# Side-chain substitutions in a minibinder for a PilZ domain protein

The target was a PilZ domain-containing protein from Alphaproteobacteria.

Target sequence: MAIQGDFTRRIRMASPWRRQRMCLLVSDAPSPAALRDISAAGAFVETLARPALGTAVELRHPEAGAIRAHVAGVTGDGVALRFDRDGRAVAFALTAIGSDMCRRG

Starting minibinder: QDHLWSPNIPPPLKRFVRRRLRMADPKRNPKKIAAVERAMRDGDLDAVARAGKALLEGIHEDRLRAAREGKLPQ

The two are predicted to dock like this:
């Protein structure tokens, strides 16, 4: 089983685009969260929020909508999120990736 | 084409893929298009994620190439 740091690394490797879209990370309250890395398995966001490990949260992206996630890791850089592995996660991830590519103009 | 795609693929993902397939140049991305179509037909979500990302990368590379050659509208 991959450890928490390995999950974060896998997310970062799956998302080569670094032009970050500002999202909201919603736990008890919404917090600004710059989307840094995204895949169908999860996301890494730069944010000042520090939700507890395992907590259910929602990631809201301007074009991809909202997706339920669980906190998989908290680092000095931000928060790693894990999605349920389903078609909604695939659609969310691909939409977010495509949105970032279109904005690089 | 939606009729041939697996019912396990949720409609928003089908809509996303359909839009991206219309954007892709089939002369430049034939294998990536085929991989996406196969993954959608099979309902293999991991394959859709992998093939979909590869197709997006191909579309983006085509846009960068067109921009360098002065062909891409702003």
């Amino acid at each position: 089983m991959a450890i928490q740091g390995d999950f974060t690394r896998r997310i970062r490797m799956a998302s080569p685009w670094r032009r970050q879209r500002m999202c909201l990370l919603v736990s008890d309250a919404p917090s600004p969260a710059a989307l840094r890395d995204i895949s169908a398995a999860g996301a890494f966001v730069e944010t000042l929020a520090r939700p507890a490990l395992g907590t259910a949260v929602e990631l809201r992206h301007p074009e991809a909508g909202a997706i339920r996630a669980h906190v998989a890791g908290v680092t000095g850089d931000g928060v790693a999120l894990r999605f349920d592995r389903d078609g909604r996660a695939v659609a969310f991830a691909l939409t977010a990736i495509g949105s970032d590519m279109c904005r690089r103009g | 084409q939606d009729h041939l795609w697996s019912p396990n693929i949720p409609p928003p993902l089908k809509r996303f893929v359909r839009r991206r397939l219309r954007m892709a140049d089939p002369k430049r991305n034939p294998k990536k298009i085929a991989a996406v179509e196969r993954a959608m037909r099979d309902g293999d979500l991991d394959a859709v994620a992998r093939a979909g990302k590869a197709l997006l990368e191909g579309i983006h590379e085509d846009r960068l190439r067109a921009a360098r050659e002065g062909k891409l509208p702003q």

Every structure and every verdict on binding below came from computation, with no laboratory measurement behind it.

## Helix 3, helix 1 and the N-terminal loop

The first variant carried H60I, in the binder's helix 3, where the histidine had rested against target M101. It ranked far worse than the starting design, which remained the incumbent, the best design so far and the basis for the next variant. No reliable bound structure emerged. Isoleucine is branched and cannot hydrogen bond through its side chain, so the site may have depended on histidine's flat, polar ring.

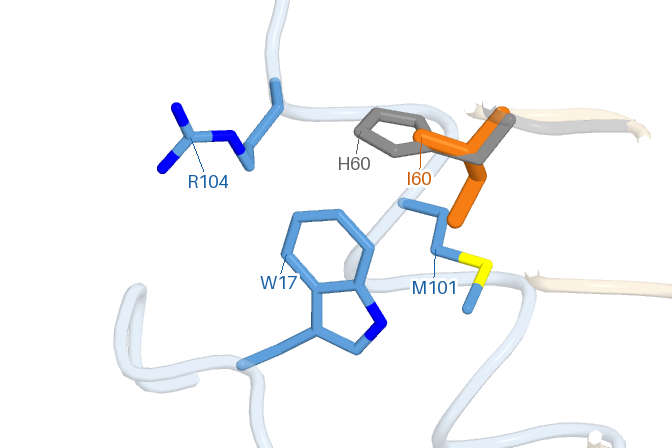
H60I overlaid on the earlier pose, with the old side chain in gray, the new one in orange, and target W17, M101 and R104 in blue. Throughout, dashed lines are the polar contacts of just the one model drawn; the text goes by what most predictions agree on, which may be fewer bonds.

Two helix 3 substitutions, L45Q and E57L, came together. Binder L45 had lain against target D86 and G87, while E57 only grazed target M101. Predicted affinity was much lower, and the binder's placement became uncertain. Putting a polar amide in place of a packed leucine was a plausible cause, although the effect of E57L could not be separated from it.

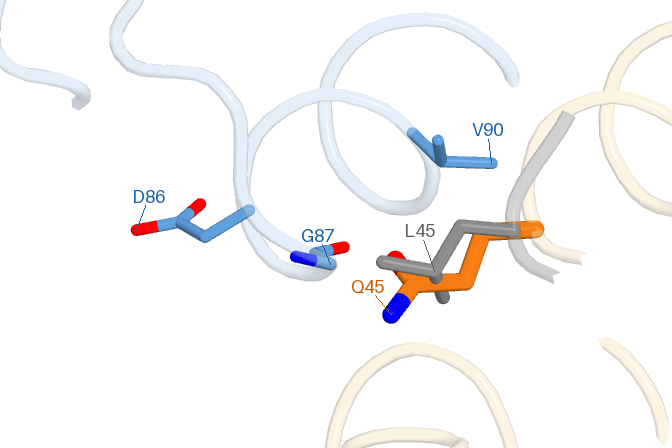
L45Q beside target D86, G87 and V90.

In helix 1, L13F and F16W enlarged neighboring hydrophobic residues. L13 had touched target V90 and A91, and F16 had covered target L94 and T95. The predicted effect was strongly negative, with no dependable pose to inspect. One or both of the larger side chains may have held the binder away from the target helix.

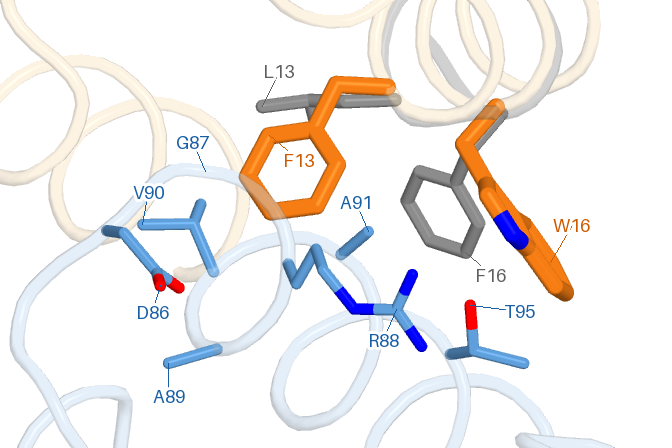
L13F and F16W overlaid on the earlier pose, with target G87, V90, A91 and T95 among the residues drawn.

D2Q removed a negative charge from the binder's N-terminal loop, at a position with no lasting contact with the target. The ranking was essentially unchanged. Glutamine stayed clear of the interface too, which probably explained the indifference, and the substitution was not kept.

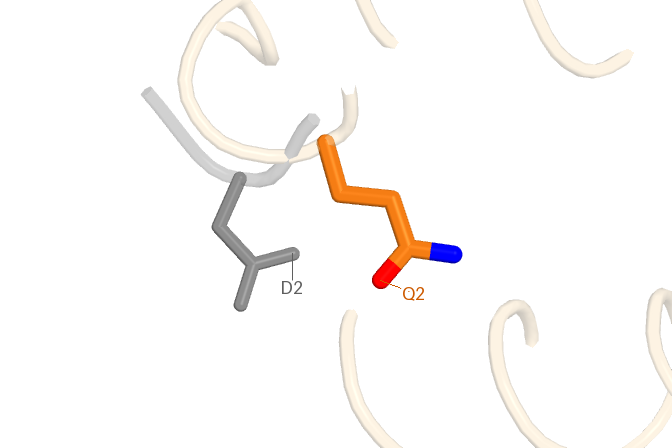
D2Q, with no target residue near enough to be drawn.

## Along the target helix, from G87 to M101

L56I moved the branch point of a helix 3 side chain that had reached target L94, I97, G98 and M101. This variant ranked about level with the incumbent and was not carried forward. Of those partners, isoleucine retained only L94, but binder E57 now leaned on target M101. That contact may have offset the narrower reach of the new side chain.

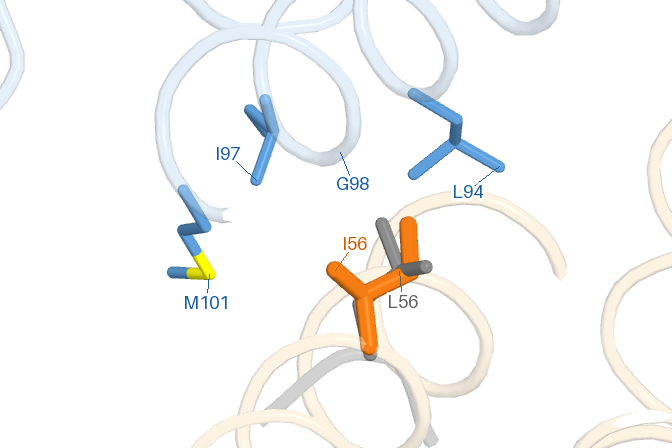
L56I with target L94, I97, G98 and M101.

The next variant combined F16Y with A49N. Binder F16 had sat on target L94 and T95, and the small A49 of helix 3 had met target V90. It was predicted to bind far more weakly, and its bound arrangement was unresolved. Both substitutions brought polar groups to a largely hydrophobic surface, where shedding water without gaining a hydrogen bond is costly, so either could have been responsible.

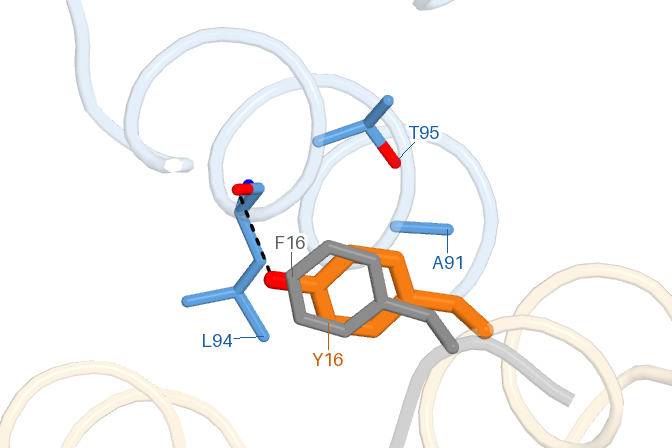
F16Y near target A91, L94 and T95.

V48D replaced a helix 3 valine that had only brushed target V90 and L94. It ranked far worse, yielding no trustworthy complex. Even a light contact can lie in a water-poor environment, and a carboxylate there may have disturbed either the interface or the packing between the binder's own helices.

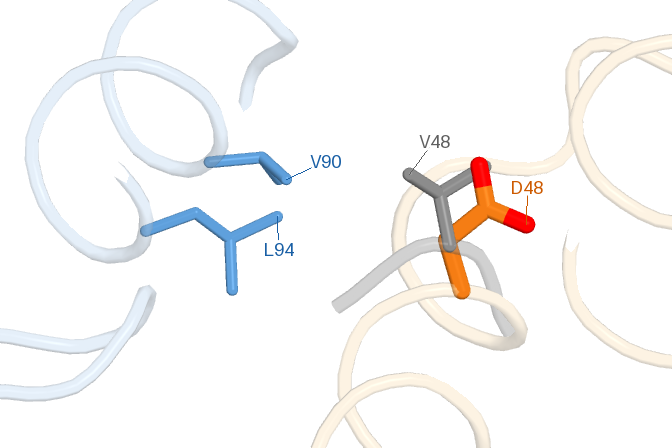
V48D overlaid on the earlier pose, next to target V90 and L94.

L45M and R63M placed methionines toward opposite ends of helix 3. The leucine had contacted target D86 and G87, whereas the arginine had just skimmed target C102 and R104. Predicted affinity fell sharply, and the binder could not be placed with confidence. Methionine preserved the hydrophobic character of position 45, so perhaps leucine's shape mattered, or perhaps the charge at position 63 did.

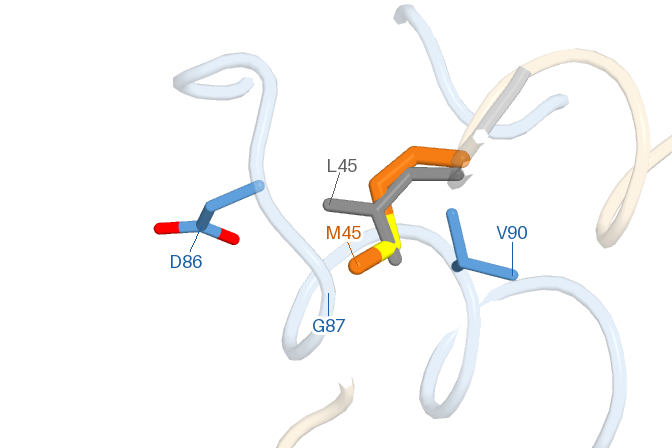
L45M with target D86, G87 and V90.

F16Q and L56M altered residues that shared target L94 as a partner. Binder F16 had also touched target T95, and binder L56 had extended across target I97, G98 and M101. The predicted effect was negative. Without a credible pose the reason stayed tentative, but a polar glutamine and a more flexible methionine may together have covered target L94 less well.

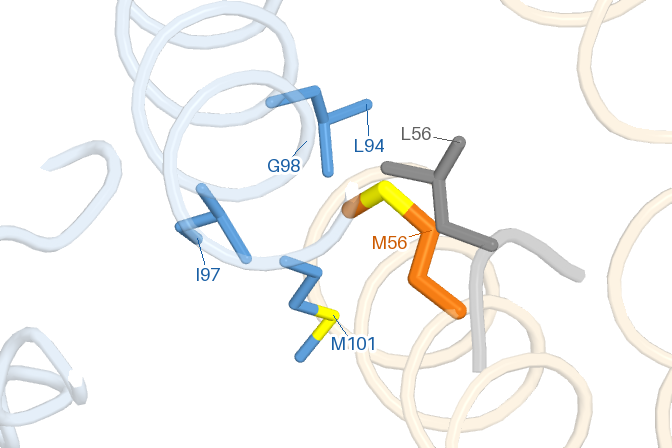
L56M facing target L94, I97, G98 and M101.

## The middle of helix 3

A49K put a long, positively charged side chain where the binder's alanine had touched target V90. The variant was predicted to bind much more weakly, and no convincing binding mode appeared. Lysine's charged tip was probably a poor match for the hydrophobic surroundings of that valine.

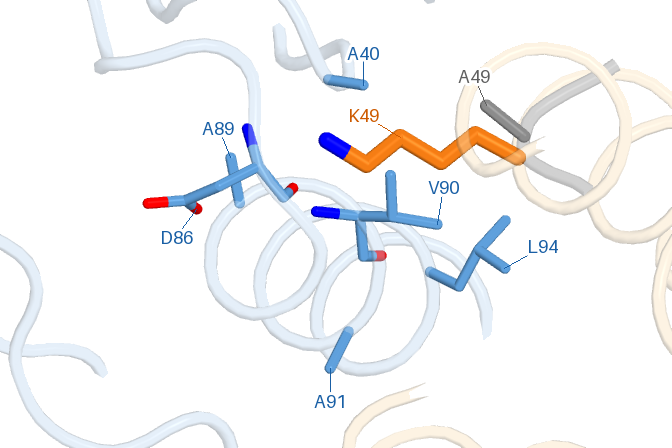
A49K overlaid on the earlier pose, near target A40, D86, V90 and L94.

One turn along the helix, G52V added a side chain where glycine had made only glancing contact with target L94. It ranked worse, and the geometry of the complex was left in doubt. Glycine lets helices approach each other closely, so a branched valine may have taken up room that the target leucine needed.

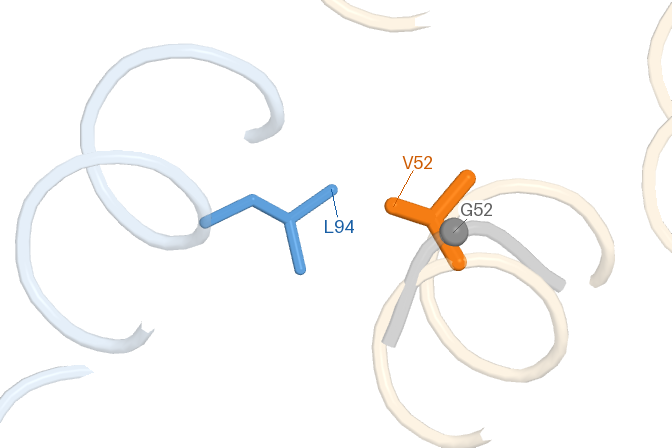
G52V opposite target L94.

A49F exchanged the binder methyl group that lay against target V90 for an aromatic side chain. Predicted affinity was far higher, and this variant became the incumbent. F49 kept the contact with V90 and also reached target S39, A40, A93, L94 and I97, while binder L56 gave up its contact with I97. The ring appeared to fill a pocket between the target helix and the S39–A40 segment that alanine had left empty. Set beside the lysine result, this suggested that the pocket favored specifically nonpolar bulk.

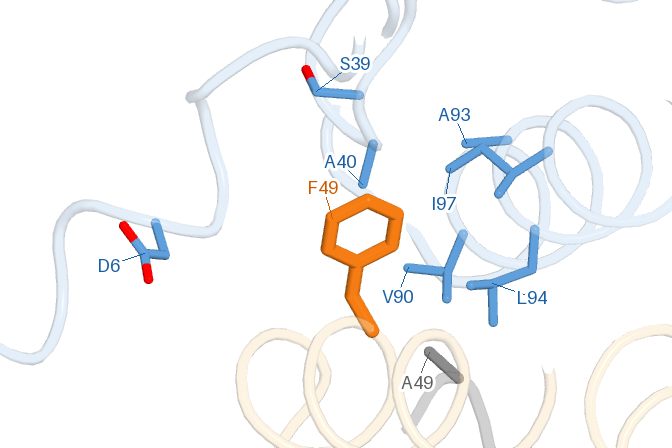
A49F among target S39, A40, V90, A93, L94 and I97.

With F49 in place, K53V and L56V shortened two helix 3 side chains. In the incumbent, K53 lay against target I11, and L56 against target L94 and M101. The pair ranked far worse. V53 made only faint contact with target L94 and I97, and V56 held on to target M101 alone. Valine was probably too short to span these gaps, and it is also less favorable in a helix, though the loss could not be assigned to one substitution.

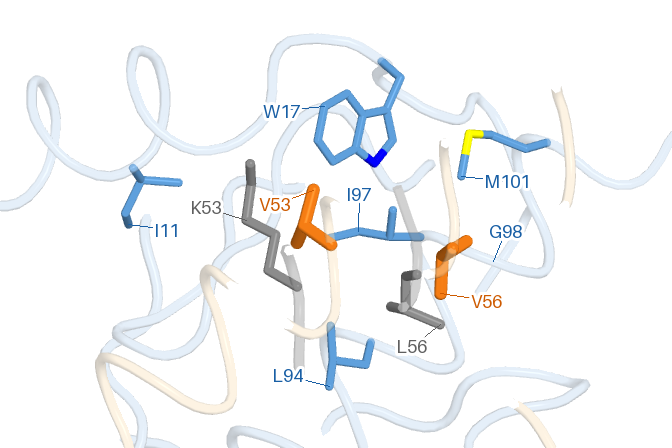
K53V and L56V with target I11, L94, I97 and M101.

## Helix 1 across from target A91 and L94

L13Y was paired with K53M. Binder L13 had nestled against target G87, V90 and A91, and binder K53 had reached target I11. The predicted effect was large and negative, and the modelled complex was too uncertain to read. As with the earlier phenylalanine, an aromatic ring may have been too big for position 13, but neither ring was tested alone.

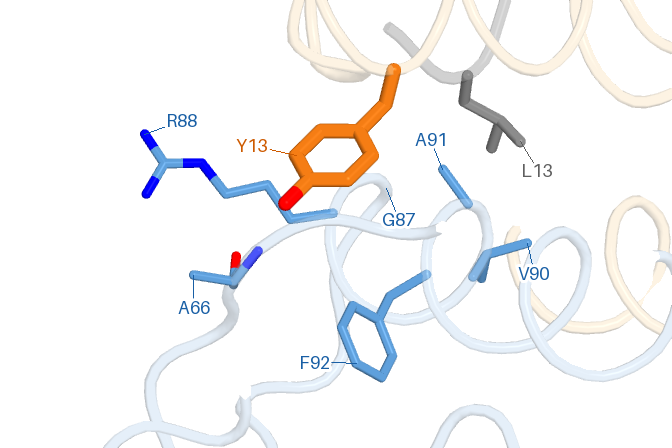
L13Y near target G87, V90, A91 and F92.

F16T and R20I changed successive turns of helix 1. The phenylalanine had covered target L94 and T95, while the arginine had no consistent partner on the target. This variant was predicted to bind more tightly, and both substitutions joined F49 in the new incumbent. T16 settled against target A91, and I20 took over the contact with target L94. Elsewhere, binder L56 regained target I97 and binder L45 lost a contact with target V90. A smaller residue at 16 with a hydrophobic one at 20 may have seated the helix better, but the gain could only be credited to the pair.

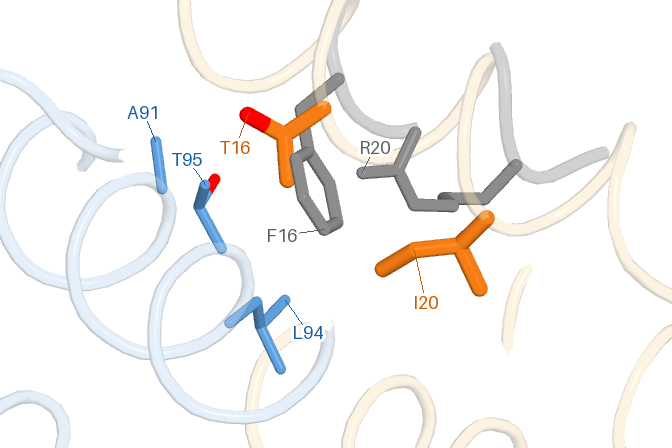
F16T and R20I alongside target A91, L94 and T95.

## Around target R85, and the binder's tail

D46G and F49L were made together in helix 3. Binder D46 had formed a salt bridge with target R85, and F49 had occupied the pocket lined by target S39, A40, V90, A93, L94 and I97. Predicted affinity was lower. L49 reached only target V90 and L94, and G46 merely grazed target D6, which formed a new salt bridge with binder R50. That pairing apparently did not make up for a partly emptied pocket and the lost link to R85.

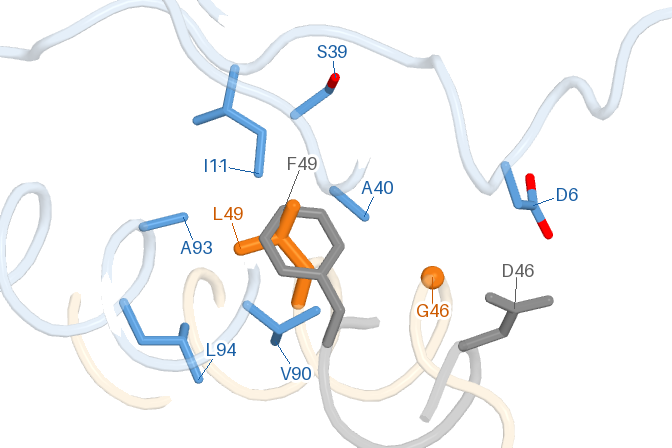
D46G and F49L with target D6, S39, A40, V90 and L94.

L72A trimmed a leucine in the binder's C-terminal loop that had made no persistent contact with the target. The predicted effect was negligible, and the incumbent stayed. Alanine did not engage the target either, as expected for a position outside the interface.

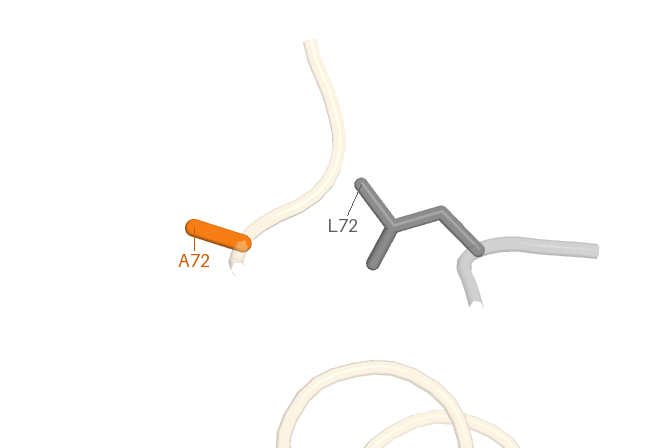
L72A with the old binder overlaid on the new pose and no target residue within drawing range.

L13I and D46L combined a change of shape with a loss of charge. Binder L13 had contacted target V90 and A91, and binder D46 had paired with target R85. The variant ranked worse. I13 kept the leucine's partners and added target G87, but L46 found no stable partner, and neighboring binder L45 came away from target D86 and G87. Losing the salt bridge seemed the likelier cause, since it may have anchored that end of helix 3, although D46 was never changed on its own.

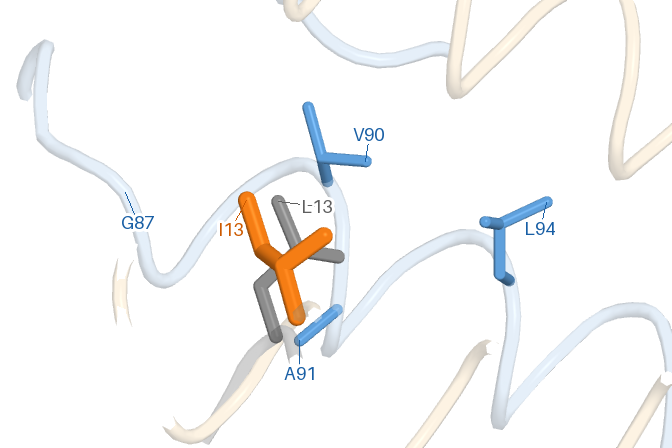
L13I beside target G87, V90, A91 and L94.

## The interface as a whole

The best design of the series carried F16T, R20I and A49F. It ranked far better than the start, and its interface was predicted with confidence.

Its sequence: QDHLWSPNIPPPLKRTVRRILRMADPKRNPKKIAAVERAMRDGDLDAVFRAGKALLEGIHEDRLRAAREGKLPQ

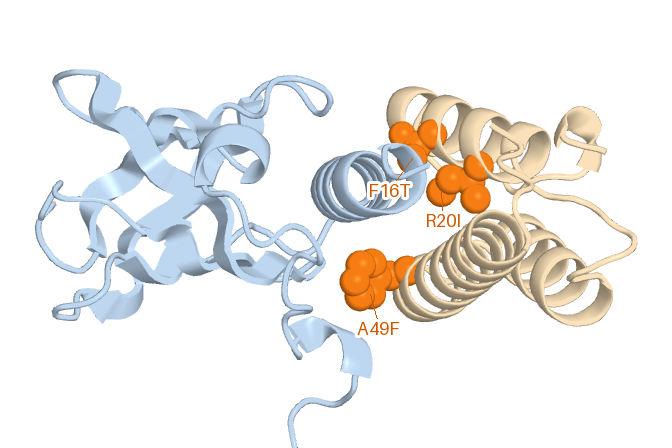
The whole final complex, with the target in pale blue, the binder in pale orange, and the side chains that differ from the start as orange spheres.

The predictions favored a binder that covered the hydrophobic face of the target helix from V90 to M101. The clearest preference was for phenylalanine at binder position 49, large enough to reach from that helix to target S39 and A40. On helix 1, they favored an aliphatic L13 against target V90 and A91, and the combination of a small T16 on target A91 with a hydrophobic I20 on target L94. Binder L56 spanned target L94, I97, G98 and M101, and isoleucine served about equally well there in the starting design.

Polar side chains belonged at the ends of this patch. At one end, binder D46 paired with target R85, close to where binder L45 met target D86 and G87 and binder P10 met G87. At the other, binder E57 and H60 rested on target M101, with the histidine also hydrogen bonding to that residue's backbone and touching target R104.

Single substitutions argued against aspartate at binder position 48, lysine at 49, valine in place of G52 and isoleucine in place of H60. Paired substitutions gave less certain warnings against aromatic rings at 13, still larger rings at 16, valines at 53 and 56, and replacing L45 or D46. Overall, predicted affinity was highest with nonpolar bulk where the target had room for it, small residues where the helices ran close, and charges kept to the rim.